User: The target is a PH domain-containing protein from Mycobacterium, possibly just one domain of it, and the binder is a nanobody.

Target sequence: MQKNQDPAAVACALTASDRAARIAWIEQLNATALDGYRRDGCRIRLRYRPEAAARARELVRRERQCCPFLHFDTEEDDDAFVVTIDAPTGLAADADALFAPYTRSGGHE

Starting nanobody: EVQLVESGGGVVQPGGSLRLSCVASRITYSIEIAAWYRQTPGNQRDWLATIATNGGAIYADSVKGRFTVSRDNAKNTVYLQMNSLRPEDTALYYCRDLFYDYWGQGTLVTVSS

This is the structural model for those sequences.
Amino acid sequence: MQKNQDPAAVACALTASDRAARIAWIEQLNATALDGYRRDGCRIRLRYRPEAAARARELVRRERQCCPFLHFDTEEDDDAFVVTIDAPTGLAADADALFAPYTRSGGHE
Amino acid sequence: EVQLVESGGGVVQPGGSLRLSCVASRITYSIEIAAWYRQTPGNQRDWLATIATNGGAIYADSVKGRFTVSRDNAKNTVYLQMNSLRPEDTALYYCRDLFYDYWGQGTLVTVSS
């Protein structure tokens, strides 16, 4: 327990305002850069514009710190940056709830 | 706004047990898929366990076999049973609802001789 913390780990913080910032940040990224997503059971693929690759990599970095029980893969080509997220089968009954932050487009509640 | 509220923390000797509880601050909110984390000063939060609404659970390797997450949906409560506690388990323990990303303020567990 030394000193400087991973900023993403610190950003997954313990107050209501820090929680709102995470969700708001994801929604703003997706509103501006997400071209679409496809859900297949316990897997979701998020397709981002190639010019948003750096921001999509930052999403993956942050979400891996806060949600290590999800598995994140990335794939990049000339046309897209694709994030694949797998939920463990032990949580399959609630995969909708696990993926909801990544598919909301400015919703409430 | 909704917050989760943890309770049950305290001081316990090595090898001891504690059960933590997690409820919502508002009676109208039913806790969805939930998880437990812990944090020591100056460190990142460590994920411990996640429990689905049907009771299915997964655990971090560091606590598997010693900690059990459970829930009573009729009471809208999530629990963490901690057994065989070690000084390294000393931390602030947090409950998280993964659907809306609600967190609690934490309950302190101290394991010391």
């Amino acid at each position: 327990m030394q000193k400087n913390q991973d900023p993403a780990a610190v950003a997954c913080a313990l107050t209501a305002s820090d929680r709102a910032a995470r969700i708001a940040w994801i929604e703003q990224l997706n509103a501006t850069a997400l071209d679409g997503y496809r859900r297949d059971g316990c897997r979701i693929r998020l397709r981002y514009r190639p010019e948003a690759a750096a921001r999509a990599r930052e999403l993956v970095r942050r979400e891996r710190q806060c949600c290590p029980f999800l598995h994140f893969d990335t794939e990049e080509d000339d046309d897209a940056f694709v994030v694949t997220i797998d939920a463990p089968t032990g949580l399959a009954a609630d995969a909708d709830a696990l993926f909801a932050p990544y598919t909301r487009s400015g919703g409430h509640e | 706004e909704v917050q989760l509220v943890e309770s049950g923390g305290g001081v316990v000797q090595p090898g001891g047990s504690l059960r933590l509880s997690c409820v919502a601050s508002r009676i109208t909110y039913s806790i969805e898929i939930a998880a437990w984390y812990r944090q020591t000063p100056g460190n990142q939060r460590d994920w411990l366990a996640t429990i689905a609404t049907n009771g299915g659970a997964i655990y971090a390797d560091s606590v598997k076999g010693r900690f059990t997450v459970s829930r009573d949906n009729a009471k809208n409560t999530v629990y963490l049973q901690m057994n065989s506690l070690r000084p390294e388990d000393t931390a602030l323990y947090y409950c998280r609802d993964l659907f809306y990303d609600y967190w609690g303020q934490g309950t302190l567990v101290t394991v010391s001789s």

How does this design sit on the target?

Advisor: Nothing here is measured in a lab: structures and outcomes alike come from a model's prediction of the interface. Residues are numbered sequentially along each chain, without an antibody scheme.

The binder's Ile33 in CDR1, Thr50, Ala52 and Ile58 in CDR2, and Leu98 in CDR3 cover a hydrophobic patch formed by target Phe69, Leu91 and Leu98. Binder Thr53 hydrogen-bonds to target Asp94, and binder Asp101 forms a salt bridge with target Arg22. From the framework, Tyr37 hydrogen-bonds to the backbone of target Cys66, Trp47 lies against target Pro68 and Phe69, and Trp103 meets target Arg19.

User: What does G56F in CDR2 do?

Advisor: It ranks higher and becomes the parent sequence. Gly56 only grazes the target loop at Gly90 and Leu91, whereas Phe56 rests on Gly90. A glycine leaves its backbone exposed, which probably offers the ring a flat surface.

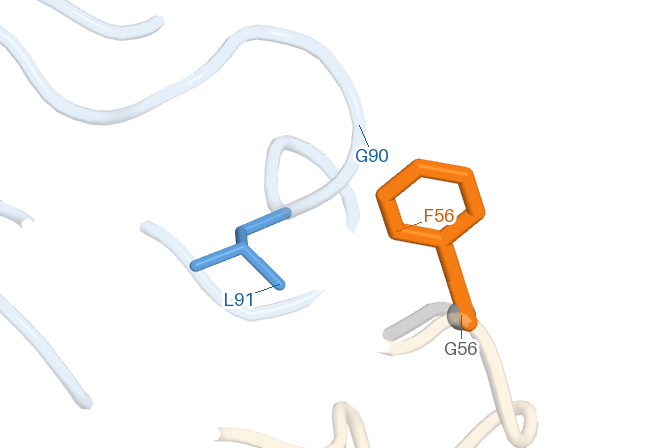
G56F beside target Gly90 and Leu91, with the old side chain in gray, the new one in orange and target residues in blue. Throughout, dashed lines are the polar contacts of just the one model drawn; the text goes by what most predictions agree on, which may be fewer bonds.

User: And I33V in CDR1?

Advisor: That candidate ranks far lower. Ile33 nestles among target Leu91, Asp94 and Leu98, and with valine no reliable binding arrangement is predicted. Valine is just one carbon smaller, which suggests that this spot needs to be filled closely.

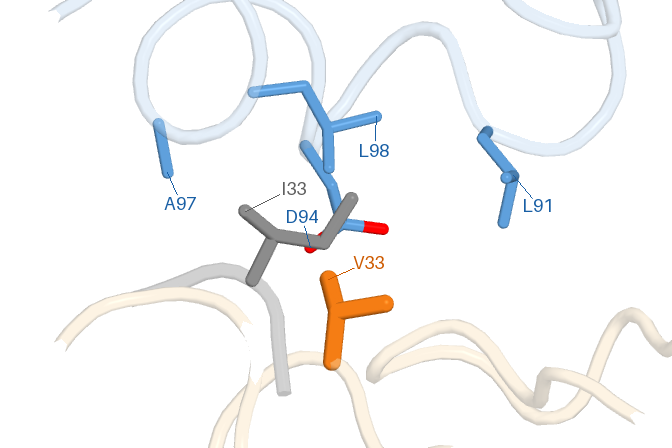
I33V with target Leu91, Asp94, Ala97 and Leu98.

User: How about I33L/F56G/F99Y, across the three CDRs?

Advisor: It ranks lower. Leu33 keeps target Asp94 and Leu98 but loses Leu91, and Gly56 gives up the ring against target Gly90. Tyr99 retains target Ala97, without Phe99's contact with Ala100 or its backbone hydrogen bond to Arg104. The binder also shifts, taking its Arg45 off target Ala13 and Leu14. Undoing G56F probably contributes, but the effects cannot be separated.

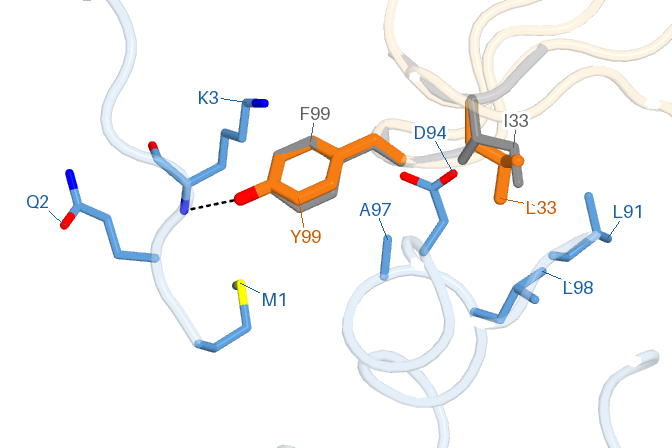
F99Y and I33L, with the old binder overlaid on the new pose, and target Met1, Gln2, Lys3, Leu91, Asp94, Ala97 and Leu98.

User: What happens with I33F/F56I?

Advisor: The pair ranks far lower. The binder cannot be placed with confidence, so there are no new contacts to read. A ring may crowd the space Ile33 fills by target Leu91 and Leu98, or branched Ile56 may lie poorly on target Gly90.

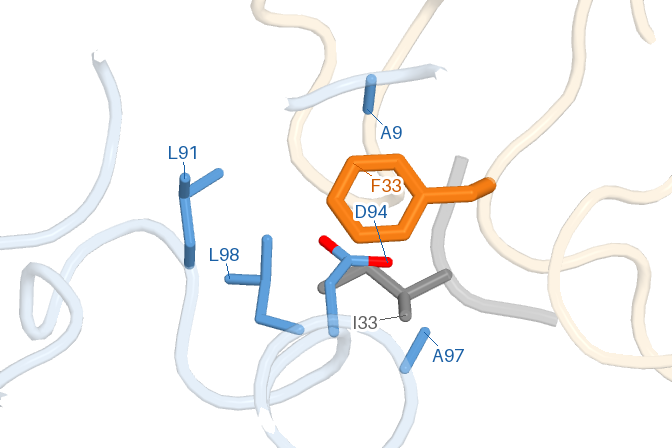
I33F with target Ala9, Leu91, Asp94, Ala97 and Leu98.

User: And tryptophans in CDR2 and CDR3, F56W/Y100W?

Advisor: This ranks far lower too. Trp56 spreads from target Gly90 onto Pro88 and Leu91, and Trp100 leans on target Arg104, which Tyr100 only brushes. However, binder Thr50 loses target Leu91, and binder Leu98 loses target Leu98. One or both larger rings may gain contact at the rim at the expense of the central patch.

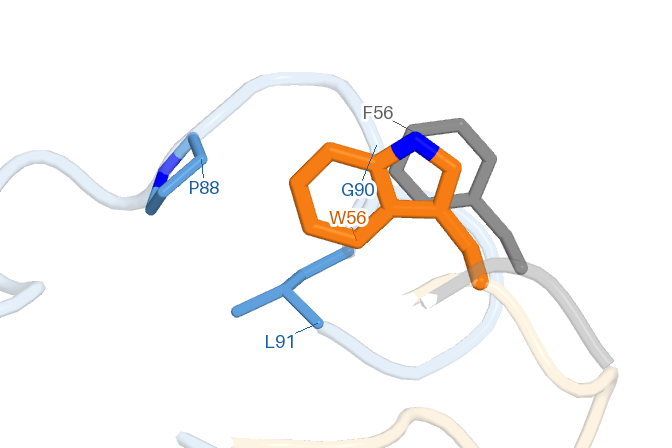
F56W with target Pro88, Gly90 and Leu91.

User: What about T53Y in CDR2?

Advisor: Tyrosine there ranks far lower. Thr53 sits against target Asp94 and hydrogen-bonds to it through both backbone and side chain, while the mutant yields no dependable complex. Tyrosine also has a hydroxyl, but probably holds it too far out to serve the same carboxylate.

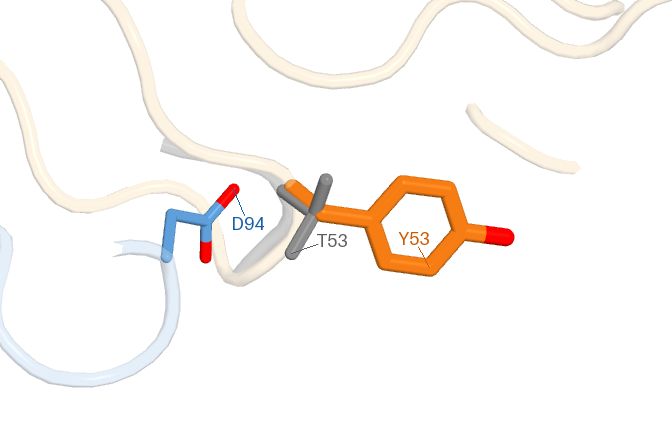
T53Y, overlaid on the parent's pose, with target Asp94.

User: How does N54L/F56Y/D101G, in CDR2 and CDR3, fare?

Advisor: It ranks far lower, and its placement is uncertain. In the parent sequence, Asn54 hardly reaches target Ala93 and Phe56 covers target Gly90. Asp101 pairs with target Arg22, touches Ile23 and makes a backbone hydrogen bond to Arg19. Removing an acid from beside this arginine-bearing helix is a plausible cause, though no candidate isolates it.

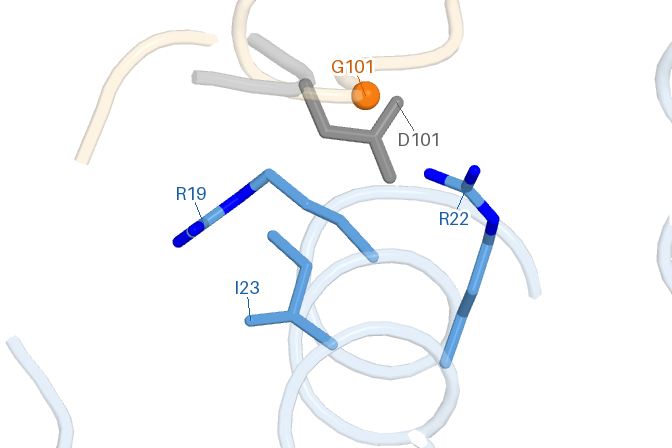
D101G with target Arg19, Arg22 and Ile23.

User: And I33V/F56L?

Advisor: It ranks far lower than the parent sequence. No trustworthy arrangement replaces Ile33's fit on the hydrophobic patch or Phe56's on target Gly90. Since I33V does this alone, the result says little about Leu56, except that it offers no rescue.

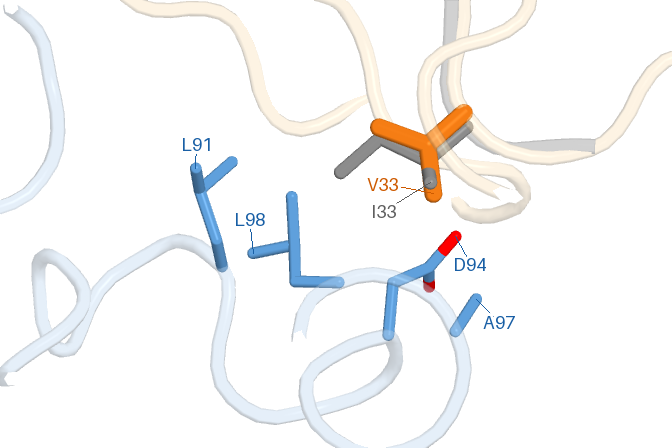
I33V, overlaid on the parent's pose, with target Leu91, Asp94, Ala97 and Leu98.

User: What does L98P in CDR3 do?

Advisor: The mutation ranks far lower. Binder Leu98 touches target Phe69 and Leu98, and proline keeps only the latter. The binder moves, its Thr53 no longer fits snugly against target Asp94, and its Arg45 loses a hydrogen bond to target Ala13. Proline has less reach and restricts the backbone, so it may distort the loop.

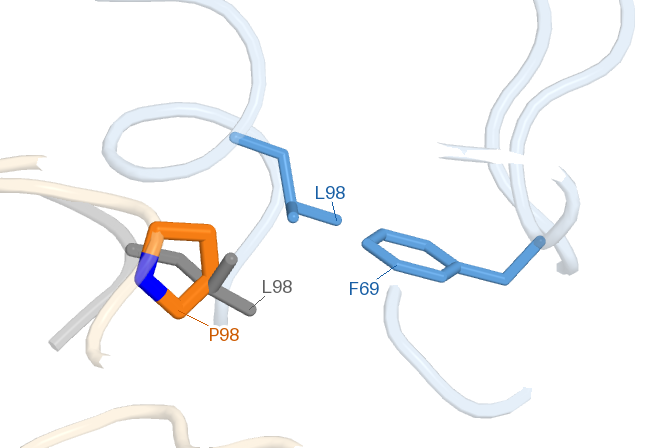
L98P with target Phe69 and Leu98.

User: How about I33L/L98H/F99M?

Advisor: Together they rank far lower. In a shifted pose, Leu33 trades target Leu91 and Asp94 for Phe69, and His98 keeps target Phe69 but loses Leu98. Met99 lies on target Asp94, Ala97 and Leu98, without the bond to Arg104. Binder Thr50 slides from target Leu91 to Phe69, which binder Trp47 releases. A polar histidine may suit this greasy patch poorly, but any of the mutations could contribute.

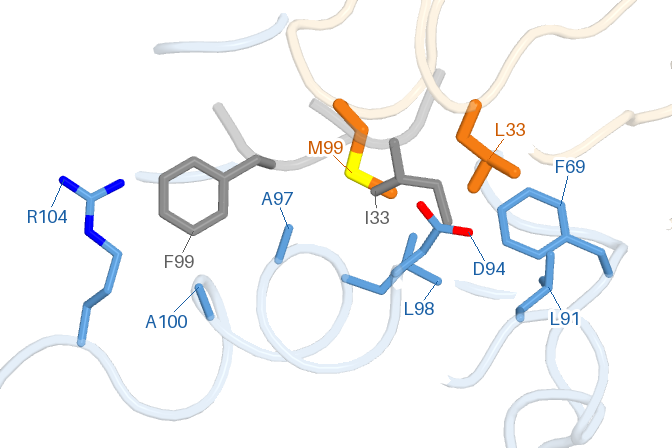
F99M and I33L with target Phe69, Leu91, Asp94, Ala97, Leu98, Ala100 and Arg104.

User: And R96F in CDR3?

Advisor: This one ranks lower. Arg96 hydrogen-bonds to the backbone of target Cys66, though it sits near the like charge of target Arg22. Phe96 removes both features and only skims target Arg19 and Arg22. Binder Phe56 gains target Leu91 while Thr50 loses it, and binder Arg45 leaves target Ala13. The ring seems to add bulk where it finds little to lie against.

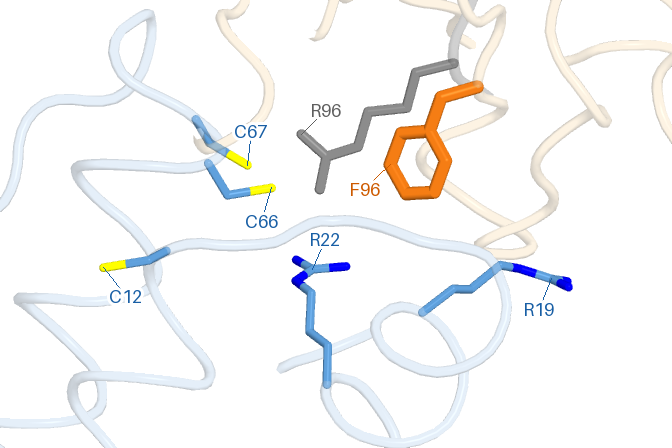
R96F with target Cys12, Arg19, Arg22, Cys66 and Cys67.

User: What comes of I58W/Y102S, in CDR2 and CDR3?

Advisor: The candidate ranks far lower, with no convincing docked structure. Ile58 contacts target Phe69 and Leu91, while Tyr102 scarcely meets target Arg19. Crowding by tryptophan is a reasonable guess, although Tyr102 might also support the binder's own loop.

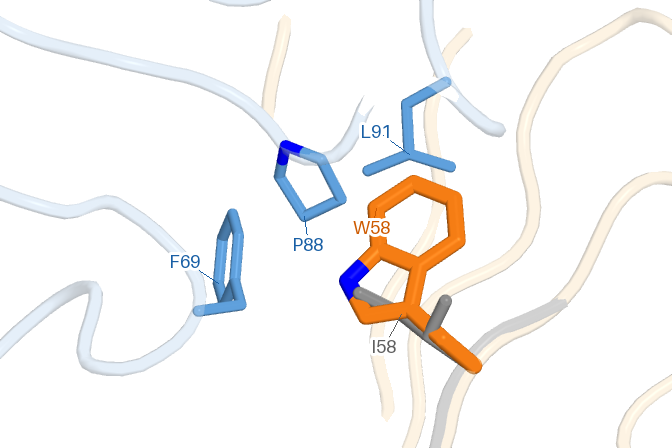
I58W, overlaid on the parent's pose, with target Phe69, Pro88 and Leu91.

User: And F99K/Y100N in CDR3?

Advisor: It ranks higher and is the new parent sequence. Lys99 keeps the contact with target Ala97 and the backbone hydrogen bond to Arg104, but drops Ala100. Asn100 brushes target Arg104, as Tyr100 does, and also Arg19 and Ile23. Binder Arg45 loses target Ala13. These contacts do not explain the gain.

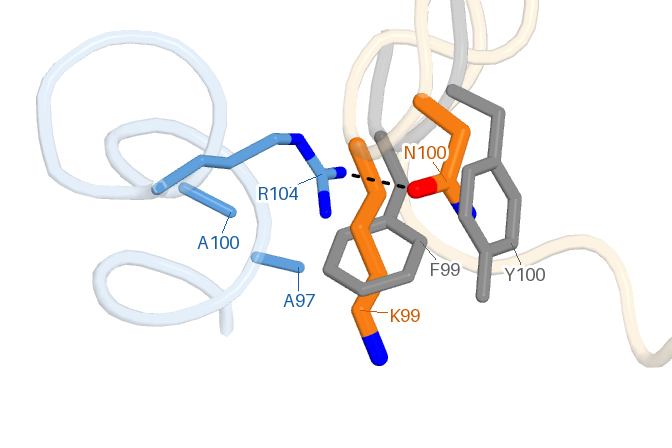
F99K and Y100N with target Ala97, Ala100 and Arg104.

User: What about A57S in CDR2?

Advisor: The ranking is about the same, so the parent sequence stays. Neither alanine nor serine makes lasting contact with the target, which probably leaves the added hydroxyl little to influence.

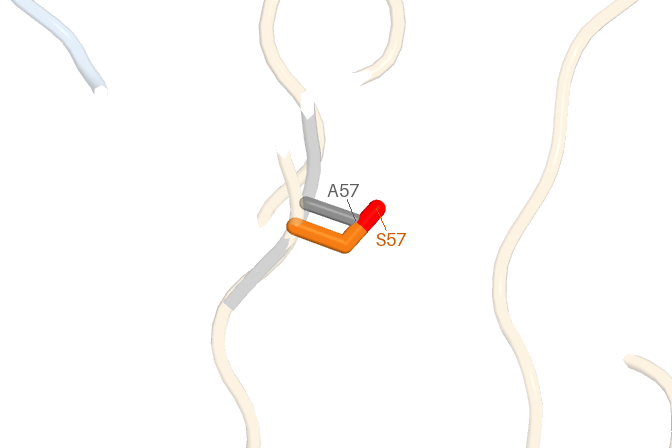
A57S, with no target residue close enough to draw.

User: How does I58L/K99N/N100G compare?

Advisor: It ranks roughly level and is not carried forward. Ile58 now touches target Phe69, whereas Leu58 meets Pro88 and Leu91. Asn99 keeps target Ala97 but lacks the bond to Arg104, and Gly100 only grazes target Arg19. At least in this combination, position 58 seems to accept a similar-sized aliphatic side chain.

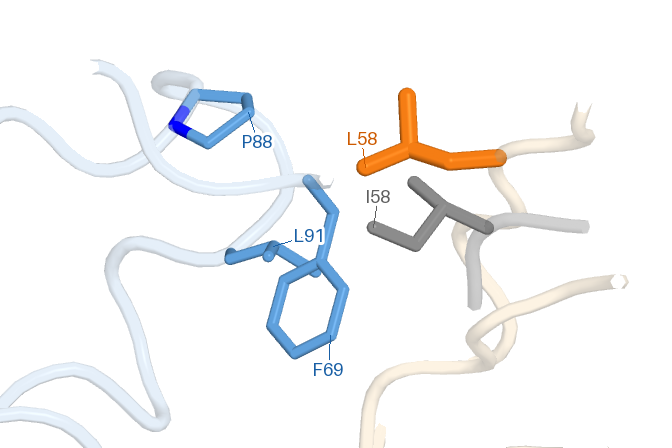
I58L with target Phe69, Pro88 and Leu91.

User: And T28S in CDR1?

Advisor: Its rank is essentially unchanged, and the parent sequence remains. Neither residue engages the target steadily. Binder Arg45 loses a hydrogen bond to target Leu14, and binder Asp101 loses contact with target Arg19, at no evident cost.

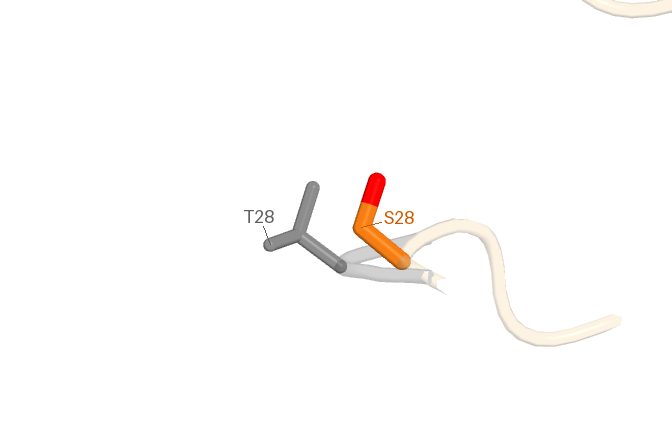
T28S, with no target residue near enough to show.

User: What does S30R/R96S/N100Y, in CDR1 and CDR3, do?

Advisor: This candidate ranks higher and becomes the parent sequence. Position 30 has no steady target contact before or after. Ser96 gives up the hydrogen bond to target Cys66 but removes the positive charge near Arg22, and the restored Tyr100 rests on target Arg104, which Asn100 only brushes.

The binder shifts, bringing its Gln44 and Arg45 to target Gln65 and its Thr50 to target Phe69, while its Leu98 leaves target Leu98. Relieving repulsion without phenylalanine's bulk may help, but no single mutation can take the credit.

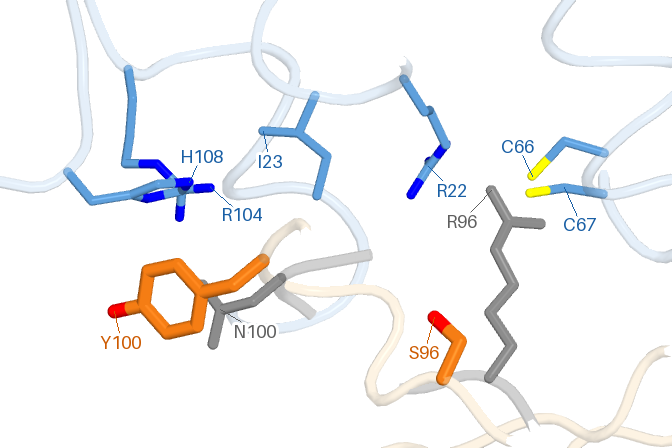
R96S and N100Y with target Arg22, Ile23, Cys66, Cys67, Arg104 and His108.

User: Which design is best overall?

Advisor: The one carrying S30R/G56F/R96S/F99K, which ranks far higher than the start and has a confidently predicted interface.

Its sequence: EVQLVESGGGVVQPGGSLRLSCVASRITYRIEIAAWYRQTPGNQRDWLATIATNGFAIYADSVKGRFTVSRDNAKNTVYLQMNSLRPEDTALYYCSDLKYDYWGQGTLVTVSS

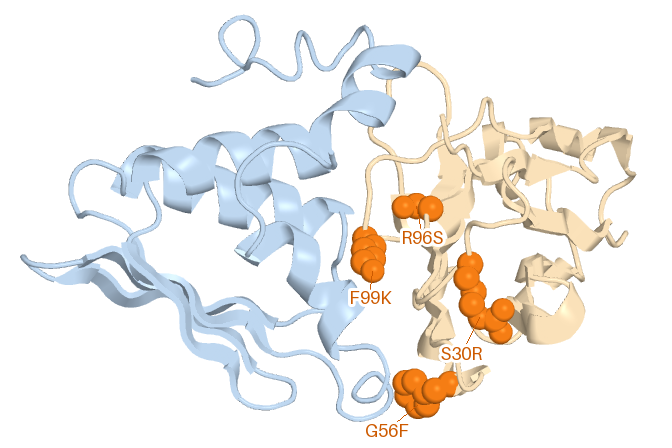
The whole final complex, with the target in pale blue, the binder in pale orange and side chains that differ from the start as orange spheres.

User: What does this target want from a binder?

Advisor: The predictions favor closely fitted hydrophobic cover over target Phe69, Leu91 and Leu98, supplied by binder Ile33, Trp47, Thr50 and a medium aliphatic residue at 58. Beside that patch, they favor Phe56 on target Gly90 and the short, polar Thr53 at target Asp94. Framework Tyr37 and Trp103 meet target Cys66 and Arg19 in both the starting and best designs, though neither is varied.

In CDR3, they favor leucine at 98 and, within combinations, a small neutral residue at 96, lysine at 99 and tyrosine at 100. Asp101 appears worth keeping, although in the best design it hydrogen-bonds to the backbone of target Ile23 and Ala24, while target Arg22 bonds to the backbone of binder Leu98.

They disfavor valine at 33, tyrosine at 53, phenylalanine at 96 and proline at 98. Less certainly, because these come only in combinations, they also disfavor leucine or phenylalanine at 33, histidine at 98, glycine at 101 and tryptophan at 56, 58 or 100.